# Recognition of an Spx/MgsR family protein by a helical minibinder

The target is an Spx/MgsR family RNA polymerase-binding regulatory protein from Cyclobacteriaceae.

Target sequence: MKKLSVFGIKNCNTMKKTFDFLNENNIPYQFIDYKKQAPDVALLEKFLEKVSLESLINKKGTTYKKLNEEDKQKMESENSALNMLSSNSSMIKRPIIEFPNGDLVLGFEPEKILSKVV

Starting binder sequence: SFEELLEKLREEIIEFREKQKKKVKKELRKAKGKGSEEAAEKIIRKMRRRIVQLFIRIMRENSNEKLQEELRKIFRREFEKLFKAVEEELKKLQ

Backbone model:
Amino acid sequence: MKKLSVFGIKNCNTMKKTFDFLNENNIPYQFIDYKKQAPDVALLEKFLEKVSLESLINKKGTTYKKLNEEDKQKMESENSALNMLSSNSSMIKRPIIEFPNGDLVLGFEPEKILSKVV
Amino acid sequence: SFEELLEKLREEIIEFREKQKKKVKKELRKAKGKGSEEAAEKIIRKMRRRIVQLFIRIMRENSNEKLQEELRKIFRREFEKLFKAVEEELKKLQ
Repeated sequence: MKKLSVFGIKNCNTMKKTFDFLNENNIPYQFIDYKKQAPDVALLEKFLEKVSLESLINKKGTTYKKLNEEDKQKMESENSALNMLSSNSSMIKRPIIEFPNGDLVLGFEPEKILSKVV
Repeated sequence: SFEELLEKLREEIIEFREKQKKKVKKELRKAKGKGSEEAAEKIIRKMRRRIVQLFIRIMRENSNEKLQEELRKIFRREFEKLFKAVEEELKKLQ
């Protein structure tokens, strides 16, 4: 059975919940750690084929909240936002779960994950 | 043979679907008077988890790719039937 790809940052409570859930349900996955393999613009562009820029941005973390108004404005345009996200992976939504058919689930959404496994 | 194994596994999947349908309908009827919407969501979530666990077990036990393709089609068809039956039961209980 083909594995899911789980993108994110390892030391995060939401990521722990995601790993625990996948393990409890015996769902095979590979973890792609942003700290070991920083997402490049090409990867982020691939995600944007499936989801909006707004949904890709983690606005709840301190990195986003500490942005000045000029930088927050840059996050509204795809070209400037992707470069900032690639350089500041904590501002990328996590987890991002990619299924073998290319479907994405953003965040820890257990019912959405289960609905896409079959 | 491939056809014999596929038929045996199809029968297992259908039997599981029928058992889940009976189990879940009973649970939904029992939960009707206990904050039924939240209880129903939990019952359906548990049903989905059991379906996924069966799917994963069968796929791990049967590594032939063509068999897995056919089994995935069977799973999707049979569990679509199950979810429709559960939806109809929920409408009756409202």

All structures here are computed, so every effect on binding is a prediction rather than a measurement.

## Gln68Ile and Arg72Met

Together, Gln68Ile and Arg72Met push predicted binding sharply downward. In the starting binder, Gln68 of helix 3 only grazes target Met1, while Arg72 hydrogen-bonds to the backbone of target Val117 and rests against the C-terminal Val118. The mutant has no reliable binding pose. Methionine cannot donate that hydrogen bond, a plausible cost, although the isoleucine may share responsibility.

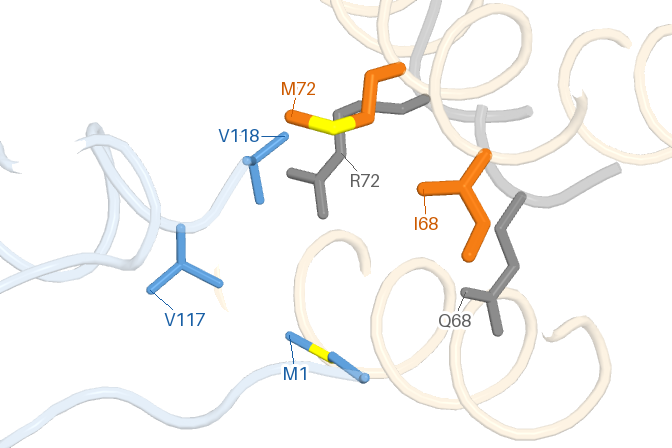
Arg72Met and Gln68Ile near target Met1, Val117 and Val118, with old side chains gray, new ones orange and target residues blue. Dashes in these pictures mark polar contacts in a single prediction; only those that persist from model to model count as bonds in the text.

## Met59Trp and Arg60Thr

Met59Trp with Arg60Thr greatly weakens predicted binding. On binder helix 2, Met59 lies against target Met1 and Arg60 brushes target Asn26. The mutant cannot be placed with confidence. A rigid indole may fit poorly where flexible methionine sits, but neither substitution is tested alone.

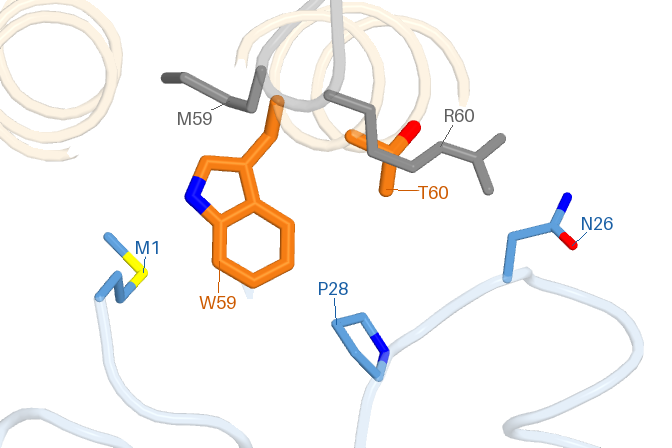
Met59Trp and Arg60Thr with target Met1, Asn26 and Pro28.

## Arg72Tyr and Arg76Trp

The Arg72Tyr, Arg76Trp mutant is expected to lose much of its affinity. Both binder arginines touch target Val118, and they hydrogen-bond to the backbone of Val117 and Val118, respectively. With aromatic replacements, no dependable pose emerges. The end of the target chain offers oxygen acceptors, which probably suit flexible, positively charged donors better than bulky rings.

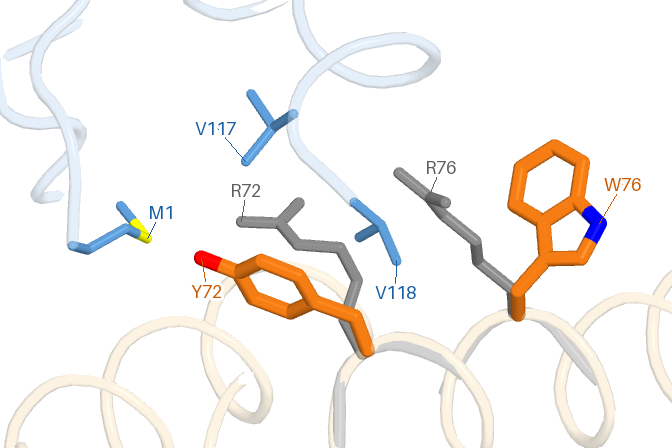
Arg72Tyr and Arg76Trp, overlaid on the earlier pose, with target Met1, Val117 and Val118.

## Arg48Tyr and Ile56His

Arg48Tyr and Ile56His move predicted binding upward. Arg48, on binder helix 2, forms a salt bridge with target Glu111 and touches Leu114. Tyrosine keeps both partners, now hydrogen-bonding to Glu111, and also reaches target Phe21 and Pro110. Binder Ile56 nestles among target Met1, Asn26, Ile27 and Val117, whereas histidine only skims Met1 and Asn25.

The pose shifts as well. Binder Arg45 leaves target Glu111 for a salt bridge with Glu24, binder Val52 moves from target Leu114 and Val117 to Asn25, and binder Phe83 meets target Glu111. An aromatic ring on a largely nonpolar patch is an attractive explanation, though it cannot be separated from the histidine or the shift. This mutant becomes the current lead.

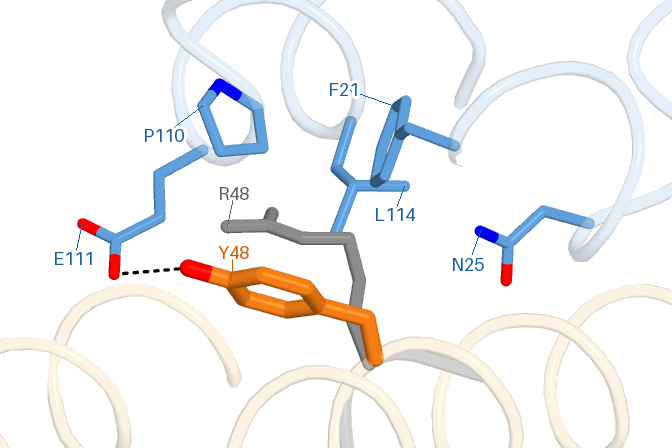
Arg48Tyr, with the old binder overlaid on the new pose, beside target Phe21, Asn25, Pro110, Glu111 and Leu114.

## Glu70Ala and Phe79Leu

Glu70Ala with Phe79Leu strengthens predicted binding. Both lie on binder helix 3, where position 70 has no lasting target contact before or after. Phe79 scarcely reaches target Val118, but leucine settles against it, and binder Phe75 joins in. The smaller, branched side chain may let the valine seat more closely, although alanine could contribute by favoring the helix. Both substitutions enter the current lead.

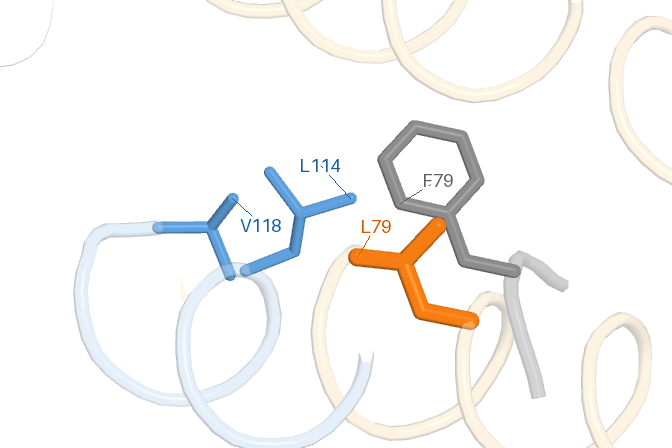
Phe79Leu with target Leu114 and Val118.

## Arg17Leu and Lys91Arg

The Arg17Leu, Lys91Arg mutant is predicted to keep about the affinity of the current lead. Neither binder position, on helices 1 and 3 respectively, engages the target steadily with either side chain, which fits the neutral result. The pair is not retained.

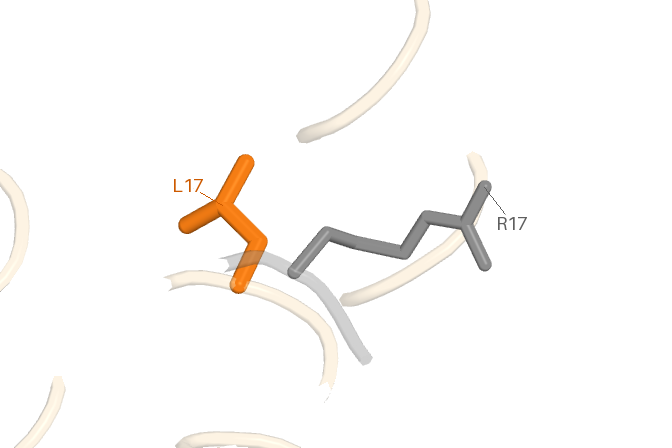
Arg17Leu, with no target residue close enough to be drawn.

## Arg72Lys and Phe75Met

Arg72Lys and Phe75Met send predicted binding downward. Both binder positions touch target Val118 before and after, so the contacts do not explain the decline. Lysine has fewer hydrogen-bond donors than arginine, and methionine is less rigid than phenylalanine; either might matter. The current lead stands.

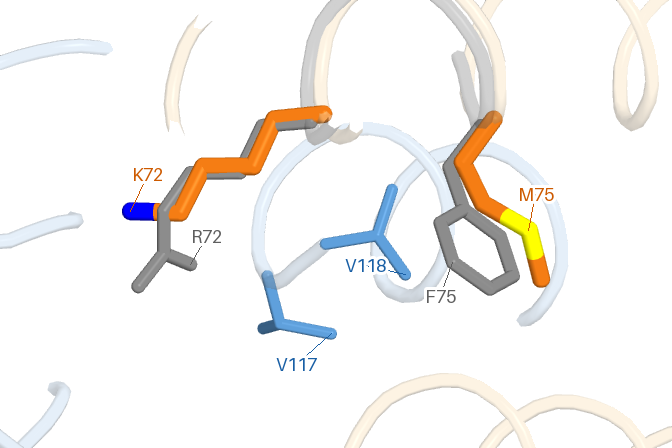
Arg72Lys and Phe75Met with target Val117 and Val118.

## Val52Ala

Val52Ala strengthens modeled binding to the target. Alanine preserves valine's contact with target Asn25, and its neighbors on binder helix 2 gain contacts: Arg49 makes a backbone hydrogen bond with Asn25, while Phe55 and His56 come against target Met1. Binder Tyr48 gives up its hydrogen bond to target Glu111, so that bond appears dispensable. The likely benefit is that a smaller side chain lets the helix approach more closely. Ala52 joins the current lead.

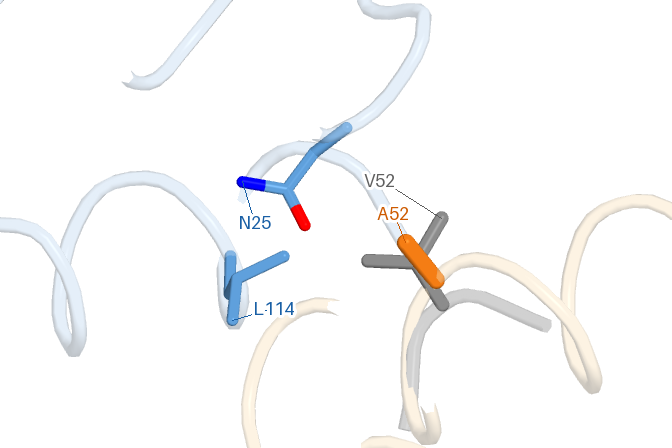
Val52Ala with target Asn25 and Leu114.

## Tyr48Trp and Ala52Val

The Tyr48Trp, Ala52Val mutant is expected to suffer a large loss of affinity. Tryptophan covers the same target residues as tyrosine (Phe21, Pro110, Glu111 and Leu114), and valine still touches target Asn25. Farther along the helix, however, binder Phe55 and His56 let go of target Met1, and His56 loses a hydrogen bond to the Asn25 backbone. Added bulk may prop the helix away. That agrees with the effect of Val52Ala, but tryptophan's share is unknown.

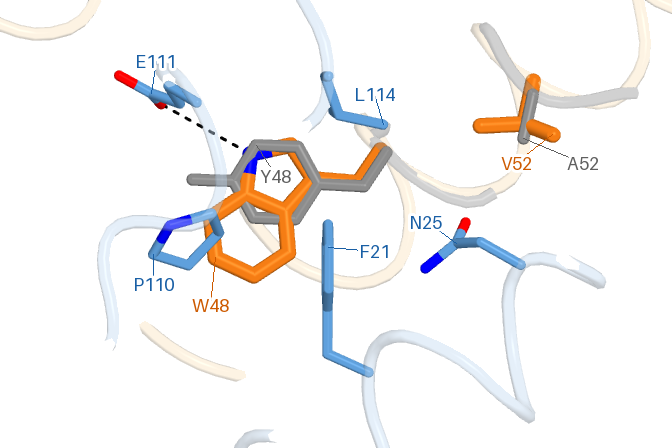
Tyr48Trp and Ala52Val with target Phe21, Asn25, Pro110, Glu111 and Leu114.

## Arg72Lys and Arg76Glu

Arg72Lys and Arg76Glu drive predicted binding steeply downward. In the current lead, these arginines hydrogen-bond to the backbone of target Val117 and Val118; the mutant has no trustworthy pose. Glutamate cannot donate such a bond and would bring negative charge near the target's terminal carboxylate. Repulsion may therefore compound any cost of the lysine.

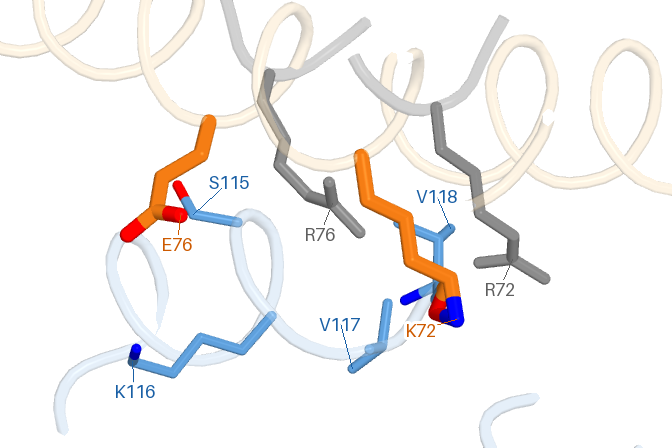
Arg72Lys and Arg76Glu with target Ser115, Lys116, Val117 and Val118.

## Tyr48Glu and Arg49Glu

Tyr48Glu with Arg49Glu severely weakens predicted binding. Binder Tyr48 covers target Phe21, Pro110, Glu111 and Leu114, and Arg49 makes the backbone hydrogen bond with target Asn25. With glutamates, the binder's placement becomes uncertain. The pair removes the ring and adds negative charge near target Glu24 and Glu111, and both effects probably hurt.

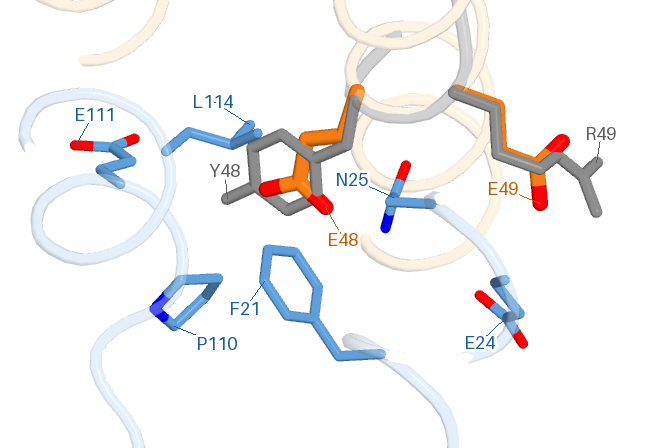
Tyr48Glu and Arg49Glu, overlaid on the earlier pose, with target Phe21, Glu24, Asn25, Pro110, Glu111 and Leu114.

## Phe55Lys

The Phe55Lys mutant is predicted to bind far less tightly. Binder Phe55 spans target Met1 and Val118, nonpolar residues at opposite ends of the chain. Changing it alone leaves no credible pose, presumably because a slender, charged side chain cannot replace a broad hydrophobic surface.

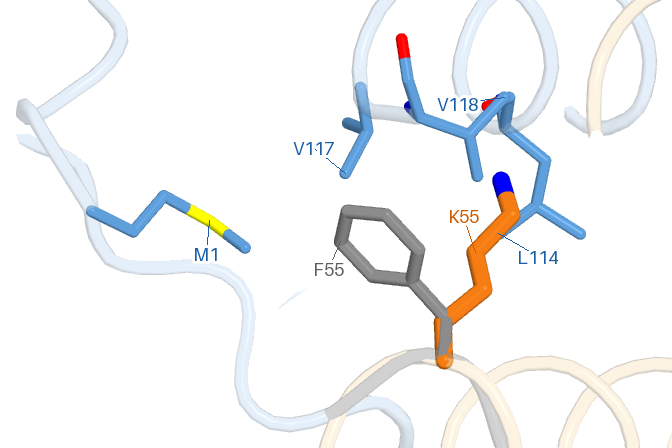
Phe55Lys, overlaid on the earlier pose, with target Met1, Leu114, Val117 and Val118.

## Glu87Arg

Glu87Arg moves predicted binding essentially nowhere. Glu87, on binder helix 3, has no stable partner on the target. Arginine reaches target Glu111 and forms a salt bridge, but binder Tyr48 loses touch with that same glutamate. The changes may cancel, or an exposed ion pair may simply be worth little in water. The current lead keeps Glu87.

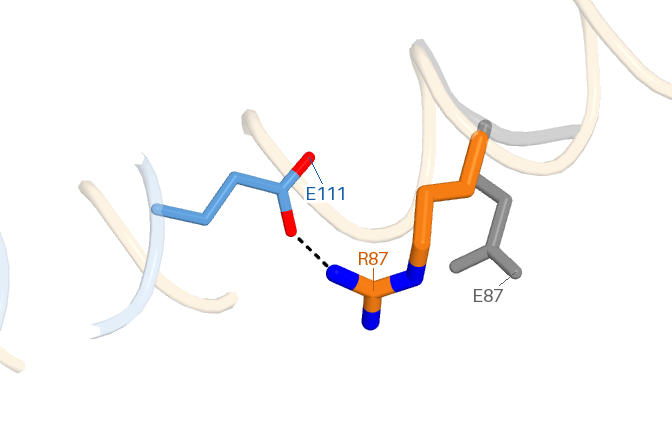
Glu87Arg with target Glu111.

## Lys19Glu

Lys19Glu leaves predicted binding about unchanged. Neither side chain at this position on binder helix 1 makes persistent contact with the target, which probably explains why reversing the charge matters so little. It is not carried forward.

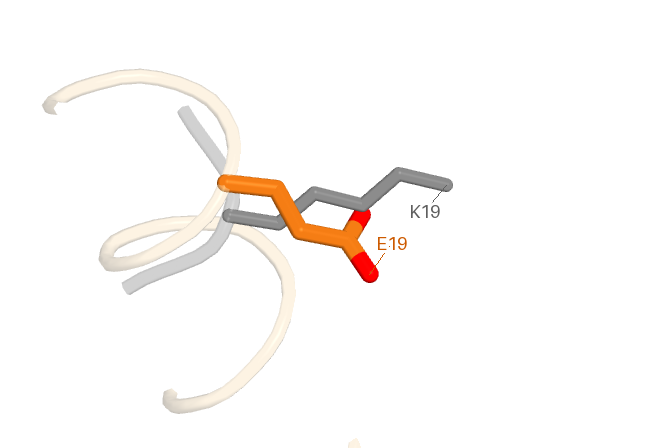
Lys19Glu, with no target residue near enough to be shown.

## Leu79Phe and Phe83Trp

The Leu79Phe, Phe83Trp mutant is expected to lose affinity heavily. Binder Leu79 contacts target Val118, and Phe83, a helical turn away, lies against target Glu111 and Leu114. Enlarging both leaves no well-defined pose. Earlier leads accommodate Phe79, so the tryptophan, or crowding between the rings, is the more likely cause.

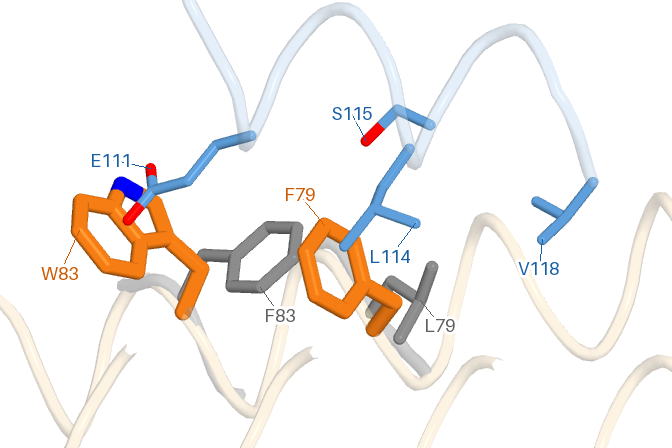
Leu79Phe and Phe83Trp, overlaid on the earlier pose, with target Glu111, Leu114, Ser115 and Val118.

## Arg72Lys

On its own, Arg72Lys shifts predicted binding downward. Lysine keeps the positive charge and the contact with target Val118 but loses the hydrogen bond to the Val117 backbone. Charge alone thus seems insufficient, and arginine's reach and hydrogen-bonding geometry probably matter. The current lead retains Arg72.

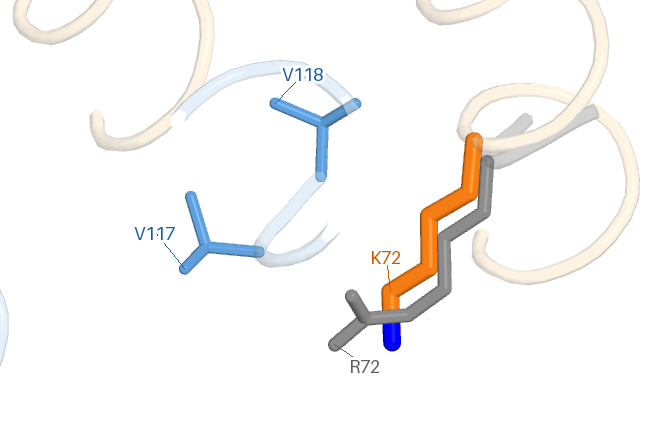
Arg72Lys with target Val117 and Val118.

## What the target wants from a binder

The best design is the lead established by Val52Ala, carrying Arg48Tyr, Val52Ala, Ile56His, Glu70Ala and Phe79Leu. Its interface is modeled with confidence, and its predicted binding is far stronger than that of the starting binder.

Final binder sequence: SFEELLEKLREEIIEFREKQKKKVKKELRKAKGKGSEEAAEKIIRKMYRRIAQLFHRIMRENSNEKLQEALRKIFRRELEKLFKAVEEELKKLQ

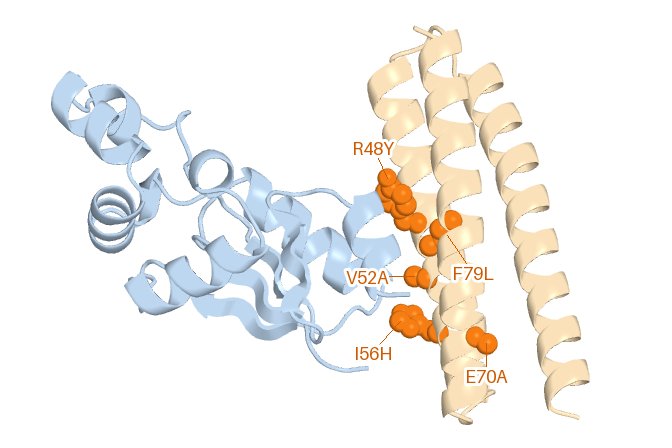
The final complex, with the target pale blue, the binder pale orange and side chains that differ from the start as orange spheres.

On binder helix 2, the predictions favor tyrosine at 48 over the target's Phe21, Pro110 and Leu114 patch, a small residue at 52 against target Asn25, and phenylalanine at 55 between target Met1 and Val118. Polar contacts accompany these: binder Arg45 pairs with target Glu24, Arg49 bonds to Asn25, and His56 bonds to the backbone of Asn25 and Asn26.

On binder helix 3, they favor arginines at 72 and 76 to hold the target's C-terminal backbone, nonpolar Phe75 and Leu79 around target Val118, and Phe83 against target Glu111 and Leu114. Positions 52, 55 and 72 have the clearest support, since each is tested singly.

The predictions disfavor lysine at binder positions 55 and 72 and extra bulk at 52. From paired substitutions, they also caution against acidic residues at 48, 49 and 76, and against tryptophan at 48, 59, 76 and 83. Neither an added salt bridge from position 87 nor the tested changes at 17, 19 and 91 offer a predicted gain.